# Mutating an antibody Fv against ribosomal protein uL23

The target was uL23, a protein of the large ribosomal subunit, from Spirochaetota; the sequence may represent one domain of it. Its site spanned helices, strands and loops and mixed hydrophobic, polar and basic side chains.

Target sequence: MKLEYHNIIYKPAFNEKSTNLQGQNKYTFYIHQDANKKMVAEAVSNLFNVKVINVNIVNLPRKAKQRDRFHPGFTNFRKKAIVTIAKGQQIKELIVE

Starting Fv: VH: QVQLQESGPGLVKPSETLSLTCAVSGYSISSDDSWGWIRQPPGKGLEWIGSIYSNGTTLYNPSLKSRVTISVDTSKNQFSLKLSSVTAADTAVYYCAGLDQETFNFYNWGQGTLVTVSS VL: QSVLTQPPSVSAAPGQKVTISCSGSSSDIKYRPVSWYQQLPGTAPKLLIYDNSDRASGIPDRFSGSKSGTSATLGITGLQTGDEADYYCGTFIILLGTVFGGGTKLEIK

Predicted structure:
Amino acid sequence: MKLEYHNIIYKPAFNEKSTNLQGQNKYTFYIHQDANKKMVAEAVSNLFNVKVINVNIVNLPRKAKQRDRFHPGFTNFRKKAIVTIAKGQQIKELIVE
Amino acid sequence: QVQLQESGPGLVKPSETLSLTCAVSGYSISSDDSWGWIRQPPGKGLEWIGSIYSNGTTLYNPSLKSRVTISVDTSKNQFSLKLSSVTAADTAVYYCAGLDQETFNFYNWGQGTLVTVSS
Amino acid sequence: QSVLTQPPSVSAAPGQKVTISCSGSSSDIKYRPVSWYQQLPGTAPKLLIYDNSDRASGIPDRFSGSKSGTSATLGITGLQTGDEADYYCGTFIILLGTVFGGGTKLEIK
Repeated sequence: MKLEYHNIIYKPAFNEKSTNLQGQNKYTFYIHQDANKKMVAEAVSNLFNVKVINVNIVNLPRKAKQRDRFHPGFTNFRKKAIVTIAKGQQIKELIVE
Repeated sequence: QVQLQESGPGLVKPSETLSLTCAVSGYSISSDDSWGWIRQPPGKGLEWIGSIYSNGTTLYNPSLKSRVTISVDTSKNQFSLKLSSVTAADTAVYYCAGLDQETFNFYNWGQGTLVTVSS
Repeated sequence: QSVLTQPPSVSAAPGQKVTISCSGSSSDIKYRPVSWYQQLPGTAPKLLIYDNSDRASGIPDRFSGSKSGTSATLGITGLQTGDEADYYCGTFIILLGTVFGGGTKLEIK
């Protein structure tokens, strides 16, 4: 099965917690619902040309809109991955300059 | 009401740097805010230039990335765009916009300013 | 070339319904949030729809968004002459950033 890497890694997370983790060489991404650690490691390694040491997957709670049960306020991104990369490397596209 | 307004020279010579400022009124900007720049060549579609997110992280359109700088000056309640080494292909209406960094949509847009690149 | 493909134009009479499609050219947009923007002649774009189907503040419910397979759709019912505009879909793709479709001109005849 051919699986394009940008279909595994959707977008970076920019919240304060995710940004603070960059000091520990950790980068947070929203990922495909069916992605596993191996798929994420391969995708990040190839998209950003870095060595991935570890991947932690976080399942996000599904949040329904409280005002209208016929228009649930679900996002399409229900999984995050916290990806640790090798010492001395950075994902230059995501660092604060 | 929060309003965004682009300003800068309307004419820029080839090889020079296009420099634009977006003034924000009705709201005091902070490092927690996210902003973007989008352009539209005359008669053509929208092209994202880049965005600046909370804590100063920037993402740029790969086709422009080596030429683009986006920055925020909270003391002046402004953010800015610099695009270096311009050519006629950079002639466009330039929009600044407010960005929701959780949904990645541009919810508030300036009026746009035409920048022409010509000798 | 745009990653997101839209028809160049659509037309309909006042009071009718119209749909505008947005399809992915390089990948399945099924799992990505899609936004829609309206650009009235001579004006800046305005956000209509975000997260596939959520209307932006102040947008009437005759504007709707949906996705099926690799295609997102903007629906407009009860067409008014003031709806004559260019409509753009947009999404975010890692390493490419925000990408917009090529735009669709809606003509009201």

All structures were computed, and changes in binding reflect how a prediction model judged each interface, not measurements. Numbering runs sequentially along each chain, rather than by an antibody scheme. Binder residues carry VH or VL, and all others belong to the target.

At the start, CDR-H2 and CDR-H3 met target Phe14, CDR-L1 lay along His6 and Tyr10, CDR-L2 reached Lys65, and CDR-L3 contacted Pro12 and Phe48. Each mutant was built on the running best and compared with it.

## The heavy-chain loops and CDR-L3

VH Thr57 to Val, VL Asp28 to Asn and VL Arg32 to Gly together ranked worse. No reliable pose emerged. VH Thr57 had packed against Phe14 and Leu94, while VL Asp28 had grazed Asn7. VL Arg32 had hydrogen-bonded to Asn7 and the His6 backbone, so removing its side chain was a plausible cost.

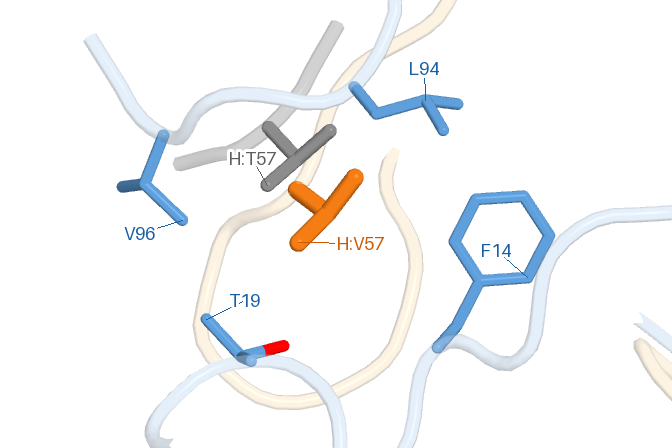
VH Thr57 to Val near Phe14, Thr19 and Leu94, with the old side chain gray, the new one orange and target residues blue. Each close-up shows one of several predicted models, with close polar atoms joined by dashes; only those that persist from model to model count as bonds in the text.

Combining VH Phe104 to Tyr, VL Phe92 to Glu and VL Ile94 to Leu gave a far poorer predicted binder. The model could not place it confidently. All the original side chains had packed against Lys11, and VL Ile94 also against hydrophobic Ile9, Pro12 and Phe48. Added polarity or altered branching may have spoiled that fit.

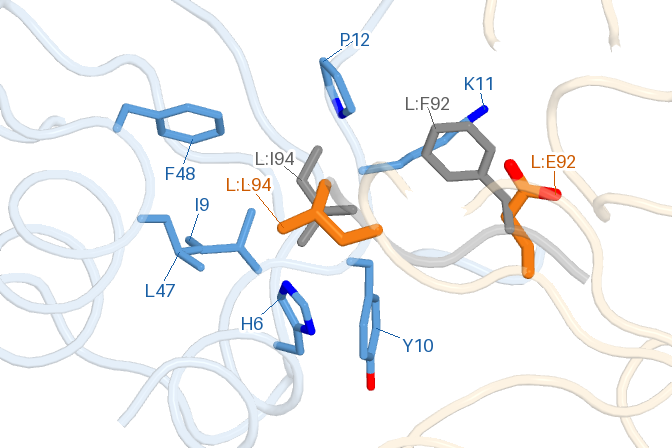
VL Ile94 to Leu and VL Phe92 to Glu beside Lys11, Pro12 and Phe48.

VH Tyr53 to Phe, VH Gln101 to Met and VL Leu95 to Tyr left the ranking about level. VH Phe53 still packed on Phe14 without the hydroxyl, and VH Met101 remained peripheral. VL Tyr95 traded Leu47, Phe48 and Glu93 for His6, while VL Ile94 picked up Leu47, perhaps compensating.

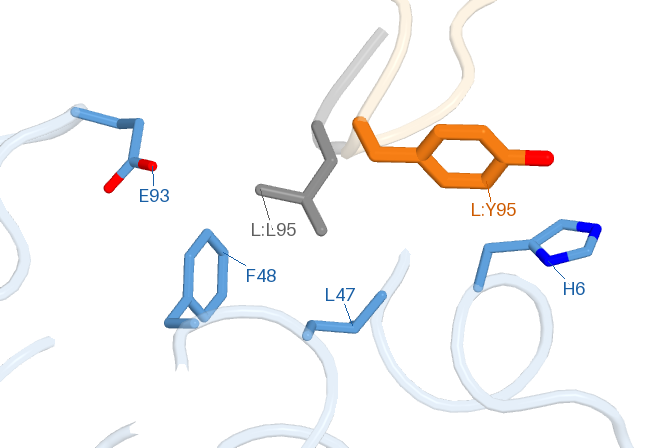
VL Leu95 to Tyr with His6, Leu47, Phe48 and Glu93.

The mutant with VL Asp54 to Ala and VL Ile94 to Val ranked worse. Alanine gave up the salt bridge to Lys65. The shorter valine reached Ile9, Tyr10 and Phe48 but lost His6, Lys11, Pro12 and a backbone hydrogen bond to Tyr10. Either mutation could have been responsible.

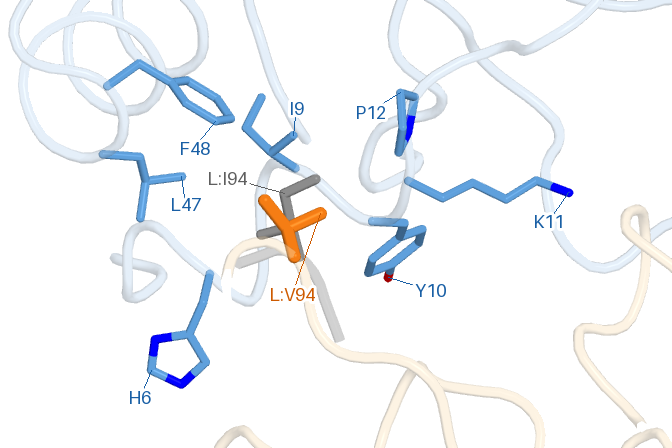
VL Ile94 to Val among Ile9, Tyr10, Pro12 and Phe48.

## CDR-H2 and the light-chain loops

With VH Tyr53 to Phe, VH Thr58 to Ile and VL Ser53 to Asp, the Fv ranked better and became the running best. The VH contacts were unchanged, with position 53 on Phe14 and position 58 skimming Glu93. VL Ser53 had made no stable contact, whereas the aspartate formed a salt bridge with Lys65. That charge pairing was the likeliest contributor, though it was not isolated.

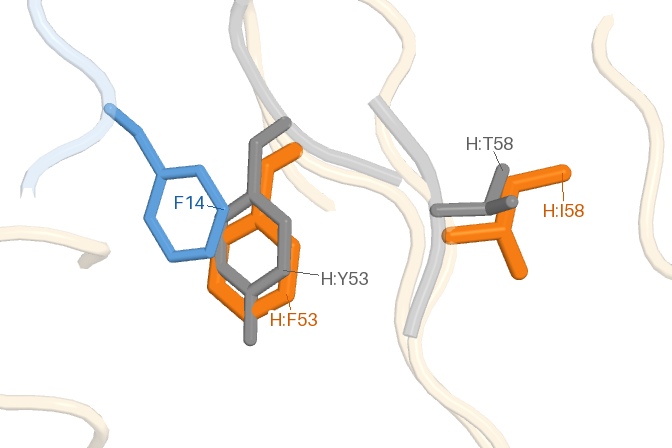
VH Tyr53 to Phe and VH Thr58 to Ile, shown with Phe14.

VH Asn55 to Ala, VL Arg32 to Gln and VL Ile94 to Val ranked far worse. Alanine lost Phe14 and could not hydrogen-bond to Thr19. Glutamine exchanged the bonds to His6 and Asn7 for one to the Tyr10 backbone, and valine packed only on Ile9 and Tyr10. Losses across several loops probably added up.

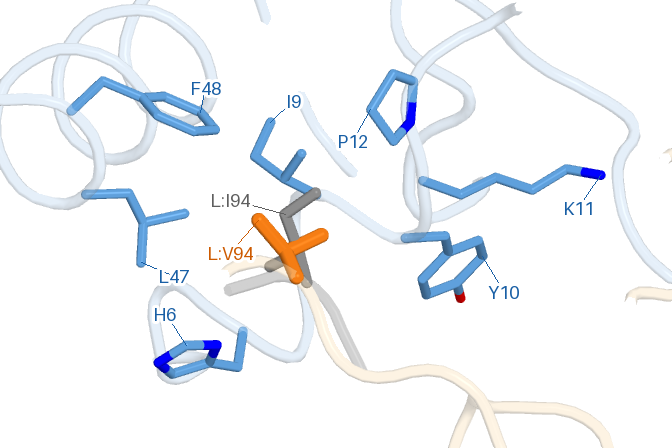
VL Ile94 to Val with His6, Ile9, Tyr10 and Phe48.

A poorer predicted binder came from VL Phe92 to Trp with VL Ile94 to Val. The bulkier indole only brushed Tyr10 and Lys11, where phenylalanine had packed on Lys11 and Pro12. Valine retained just His6, suggesting that CDR-L3 no longer fitted this surface closely.

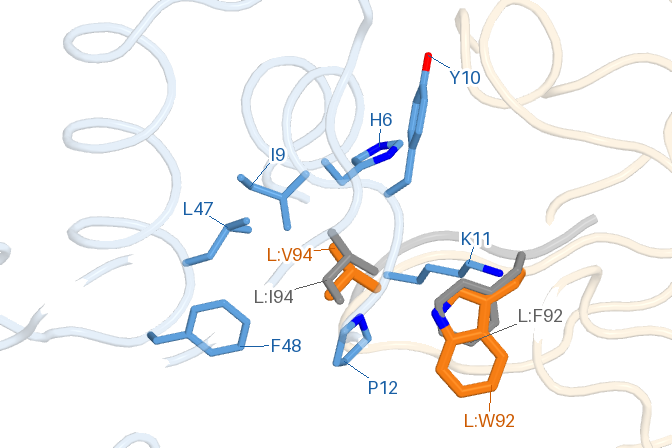
VL Ile94 to Val and VL Phe92 to Trp near His6, Lys11 and Pro12.

Pairing VH Asn55 to His with VL Leu96 to Gln gave a better predicted binder, the new running best. Histidine packed on Thr19 but lost the hydrogen bond to it and the Phe14 contact. Neither residue at VL position 96 touched the target steadily. VH Gln101 gained a bond to the Phe14 backbone, but the contacts did not clearly explain the improvement.

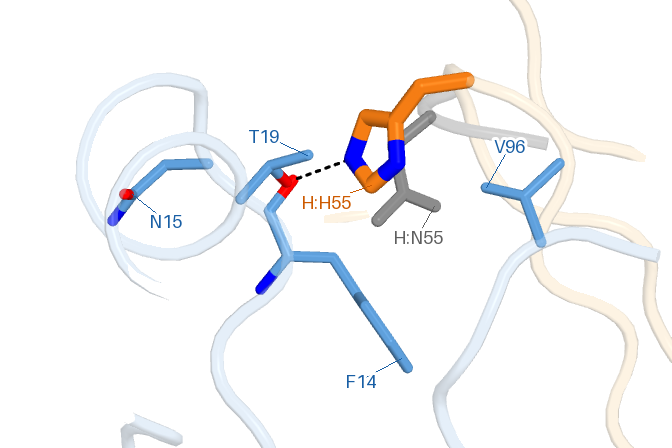
VH Asn55 to His beside Phe14, Asn15 and Thr19.

## CDR-L1 and the Thr19 edge

VH His55 to Asn, VL Arg32 to His and VL Pro33 to Asp ranked about the same. Asparagine recovered Phe14 and the Thr19 hydrogen bond. VL His32 preserved arginine's bonds to Asn7 and the His6 backbone and packed on Tyr10. VL Asp33 found no partner to replace proline's contacts with Asn76 and Phe77, so gains and losses may have cancelled.

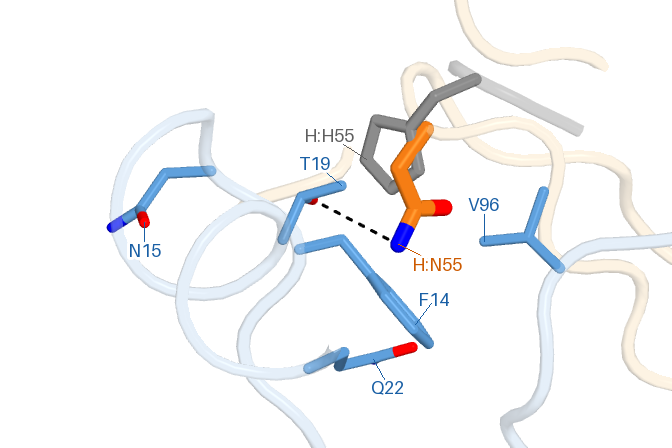
VH His55 to Asn with Phe14, Thr19 and Gln22.

The ranking also held steady for VH His55 to Asn, VL Arg32 to His and VL Phe92 to Tyr. The asparagine and histidine behaved as before. Tyrosine kept phenylalanine's packing on Lys11 and Pro12, suggesting room for a hydroxyl on a ring of the same size.

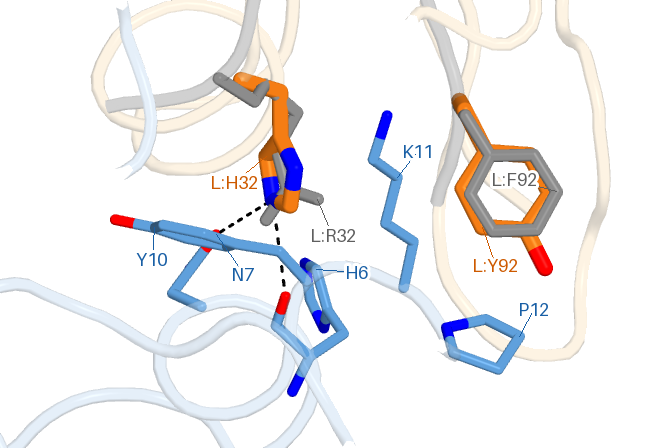
VL Arg32 to His and VL Phe92 to Tyr near His6, Asn7, Lys11 and Pro12.

VH Ser31 to Gly with VL Arg32 to His made no clear difference. VH position 31, in CDR-H1, stayed out of steady contact. Histidine again bonded to His6 and Asn7, implying that those bonds mattered more than arginine's charge.

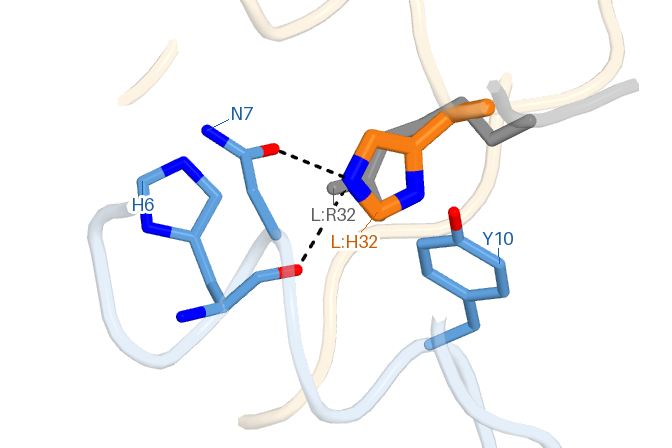
VL Arg32 to His beside His6, Asn7 and Tyr10.

VH His55 to Asn, VL Pro33 to Asp and VL Ile93 to Tyr ranked better and were carried forward. Asparagine restored the Thr19 bond, and this time VL Asp33 replaced proline's packing with a salt bridge to Arg78. VL Tyr93 packed on His6, as isoleucine had. Elsewhere, VL Asp28 bonded to Asn7 and VH Glu102 to Tyr30. The VH Asn55 and VL Asp33 pair had been neutral alongside VL His32, so any benefit seemed to depend on its neighbors.

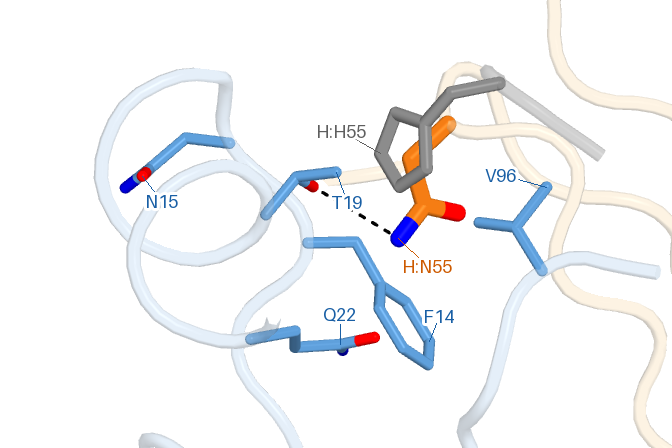
VH His55 to Asn near Phe14, Asn15 and Thr19.

## The Lys65, Phe14 and Tyr10 surfaces

The set of VL Ser27 to Val, VL Asp54 to Ser and VL Tyr93 to Phe ranked worse. VL position 27 still only grazed Asn7, but serine lost the Lys65 salt bridge and phenylalanine slipped off His6. VL Asp28 and VL Arg32 also lost their bonds to Asn7, which a new salt bridge from VL Asp33 to Lys11 apparently did not offset.

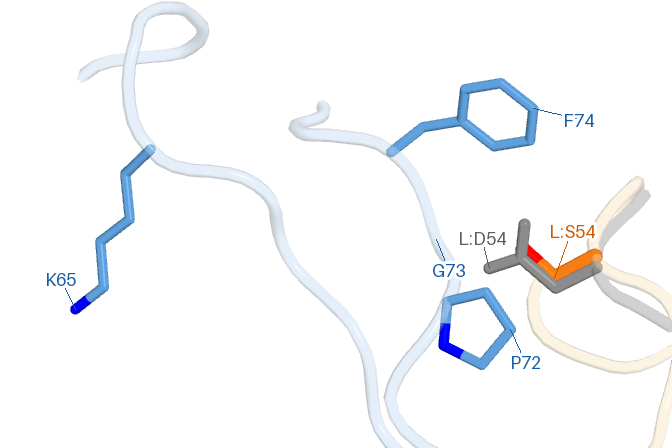
VL Asp54 to Ser with Lys65, Pro72 and Phe74.

VH Thr57 to Ser, VH Phe104 to His and VL Leu95 to Tyr produced a far poorer predicted binder. Its pose was too uncertain to interpret. VH Thr57 had packed on Phe14 and Leu94, VH Phe104 on Lys11, Pro12 and Phe14, and VL Leu95 on Leu47 and Phe48. Each replacement was more polar, probably a poor match for these largely hydrophobic surfaces.

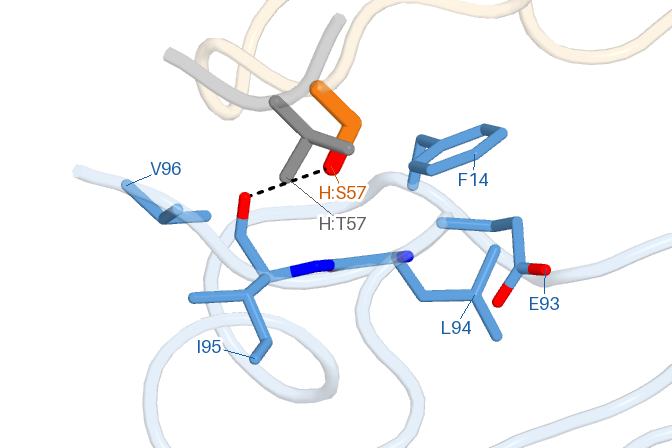
VH Thr57 to Ser near Phe14, Glu93 and Leu94.

Introducing VH Leu59 to Trp and VL Arg32 to Tyr ranked far worse. Tryptophan left Phe14 for Pro12, Glu93 and Leu94. Tyrosine kept the His6 backbone bond but lost Asn7 and shifted its packing from His6 to Tyr10. VL Tyr93 also left His6, so the larger rings may have displaced neighboring contacts.

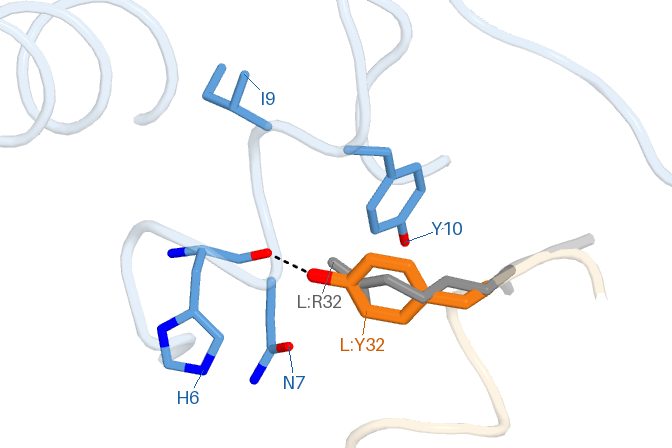
VL Arg32 to Tyr with His6, Asn7 and Tyr10.

VH Phe53 to Lys, VL Tyr31 to Lys and VL Tyr93 to Arg made a much poorer predicted binder. No dependable pose was found. The original rings had packed on Phe14, on Tyr10 and His32, and on His6, respectively. Flexible cations probably replaced that packing badly and may have been repelled by the basic site.

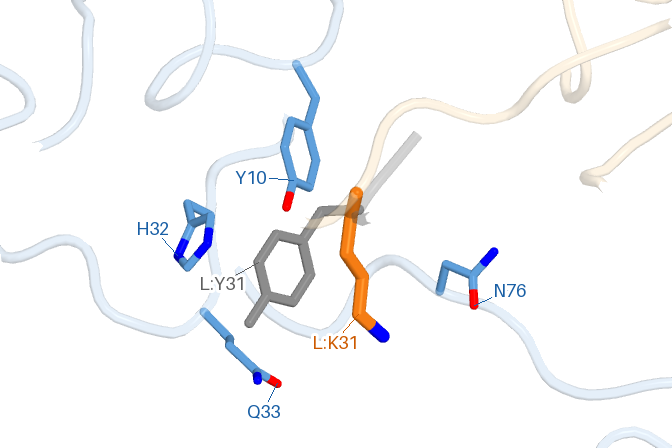
VL Tyr31 to Lys beside Tyr10, His32 and Gln33.

VH Leu59 to Trp with VL Ile94 to Gln ranked far worse. Tryptophan kept Phe14 this time and again reached Pro12, Glu93 and Leu94. Glutamine bonded to the Tyr10 backbone but abandoned His6, Lys11, Phe29, Leu47 and Phe48. A polar amide likely suited that pocket poorly, although the tryptophan could share the blame.

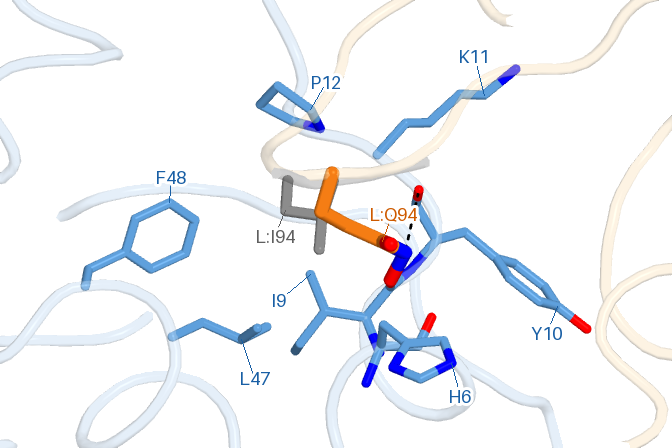
VL Ile94 to Gln among Ile9, Tyr10, Leu47 and Phe48.

## The overall best design

The best design carried VH Tyr53 to Phe, VH Thr58 to Ile, VL Pro33 to Asp, VL Ser53 to Asp, VL Ile93 to Tyr and VL Leu96 to Gln, with VH Asn55 restored. It ranked far better than the start, and its predicted interface was confident.

Final Fv: VH: QVQLQESGPGLVKPSETLSLTCAVSGYSISSDDSWGWIRQPPGKGLEWIGSIFSNGTILYNPSLKSRVTISVDTSKNQFSLKLSSVTAADTAVYYCAGLDQETFNFYNWGQGTLVTVSS VL: QSVLTQPPSVSAAPGQKVTISCSGSSSDIKYRDVSWYQQLPGTAPKLLIYDNDDRASGIPDRFSGSKSGTSATLGITGLQTGDEADYYCGTFYILQGTVFGGGTKLEIK

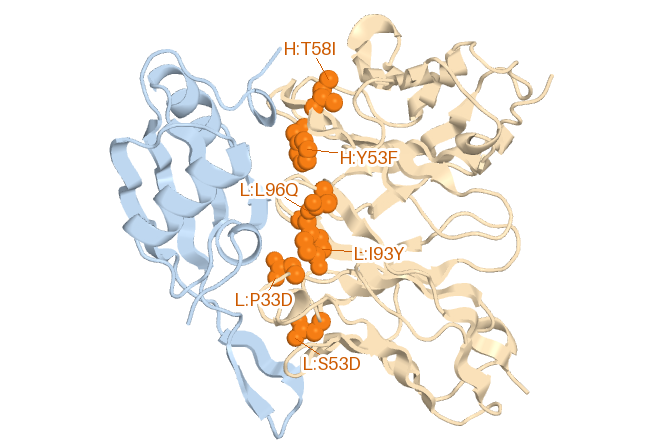
The final complex, with the target pale blue, the binder pale orange and side chains differing from the start as orange spheres.

## What the target wants

The predictions favored a hydrophobic center, with VL Ile94 against Ile9, Phe29, Leu47 and Phe48, and phenylalanine or tyrosine at VL position 92 over Lys11 and Pro12. VH Phe104, VH Thr57, VH Leu59 and an aromatic ring at VH position 53 covered Phe14, while VL Tyr31 and VL Tyr93 met Tyr10 and His6.

Around that center, they favored aspartates at VL positions 33, 53 and 54, facing Arg78 and Lys65, and arginine or histidine at VL position 32 to hydrogen-bond with His6 and Asn7.

They disfavored replacing VL Ile94, removing the charge of VL Asp54, putting tryptophan at VH position 59 or VL position 92, and exchanging packing rings for charged side chains. Every mutant combined mutations, so these preferences remain inferences from predicted binding.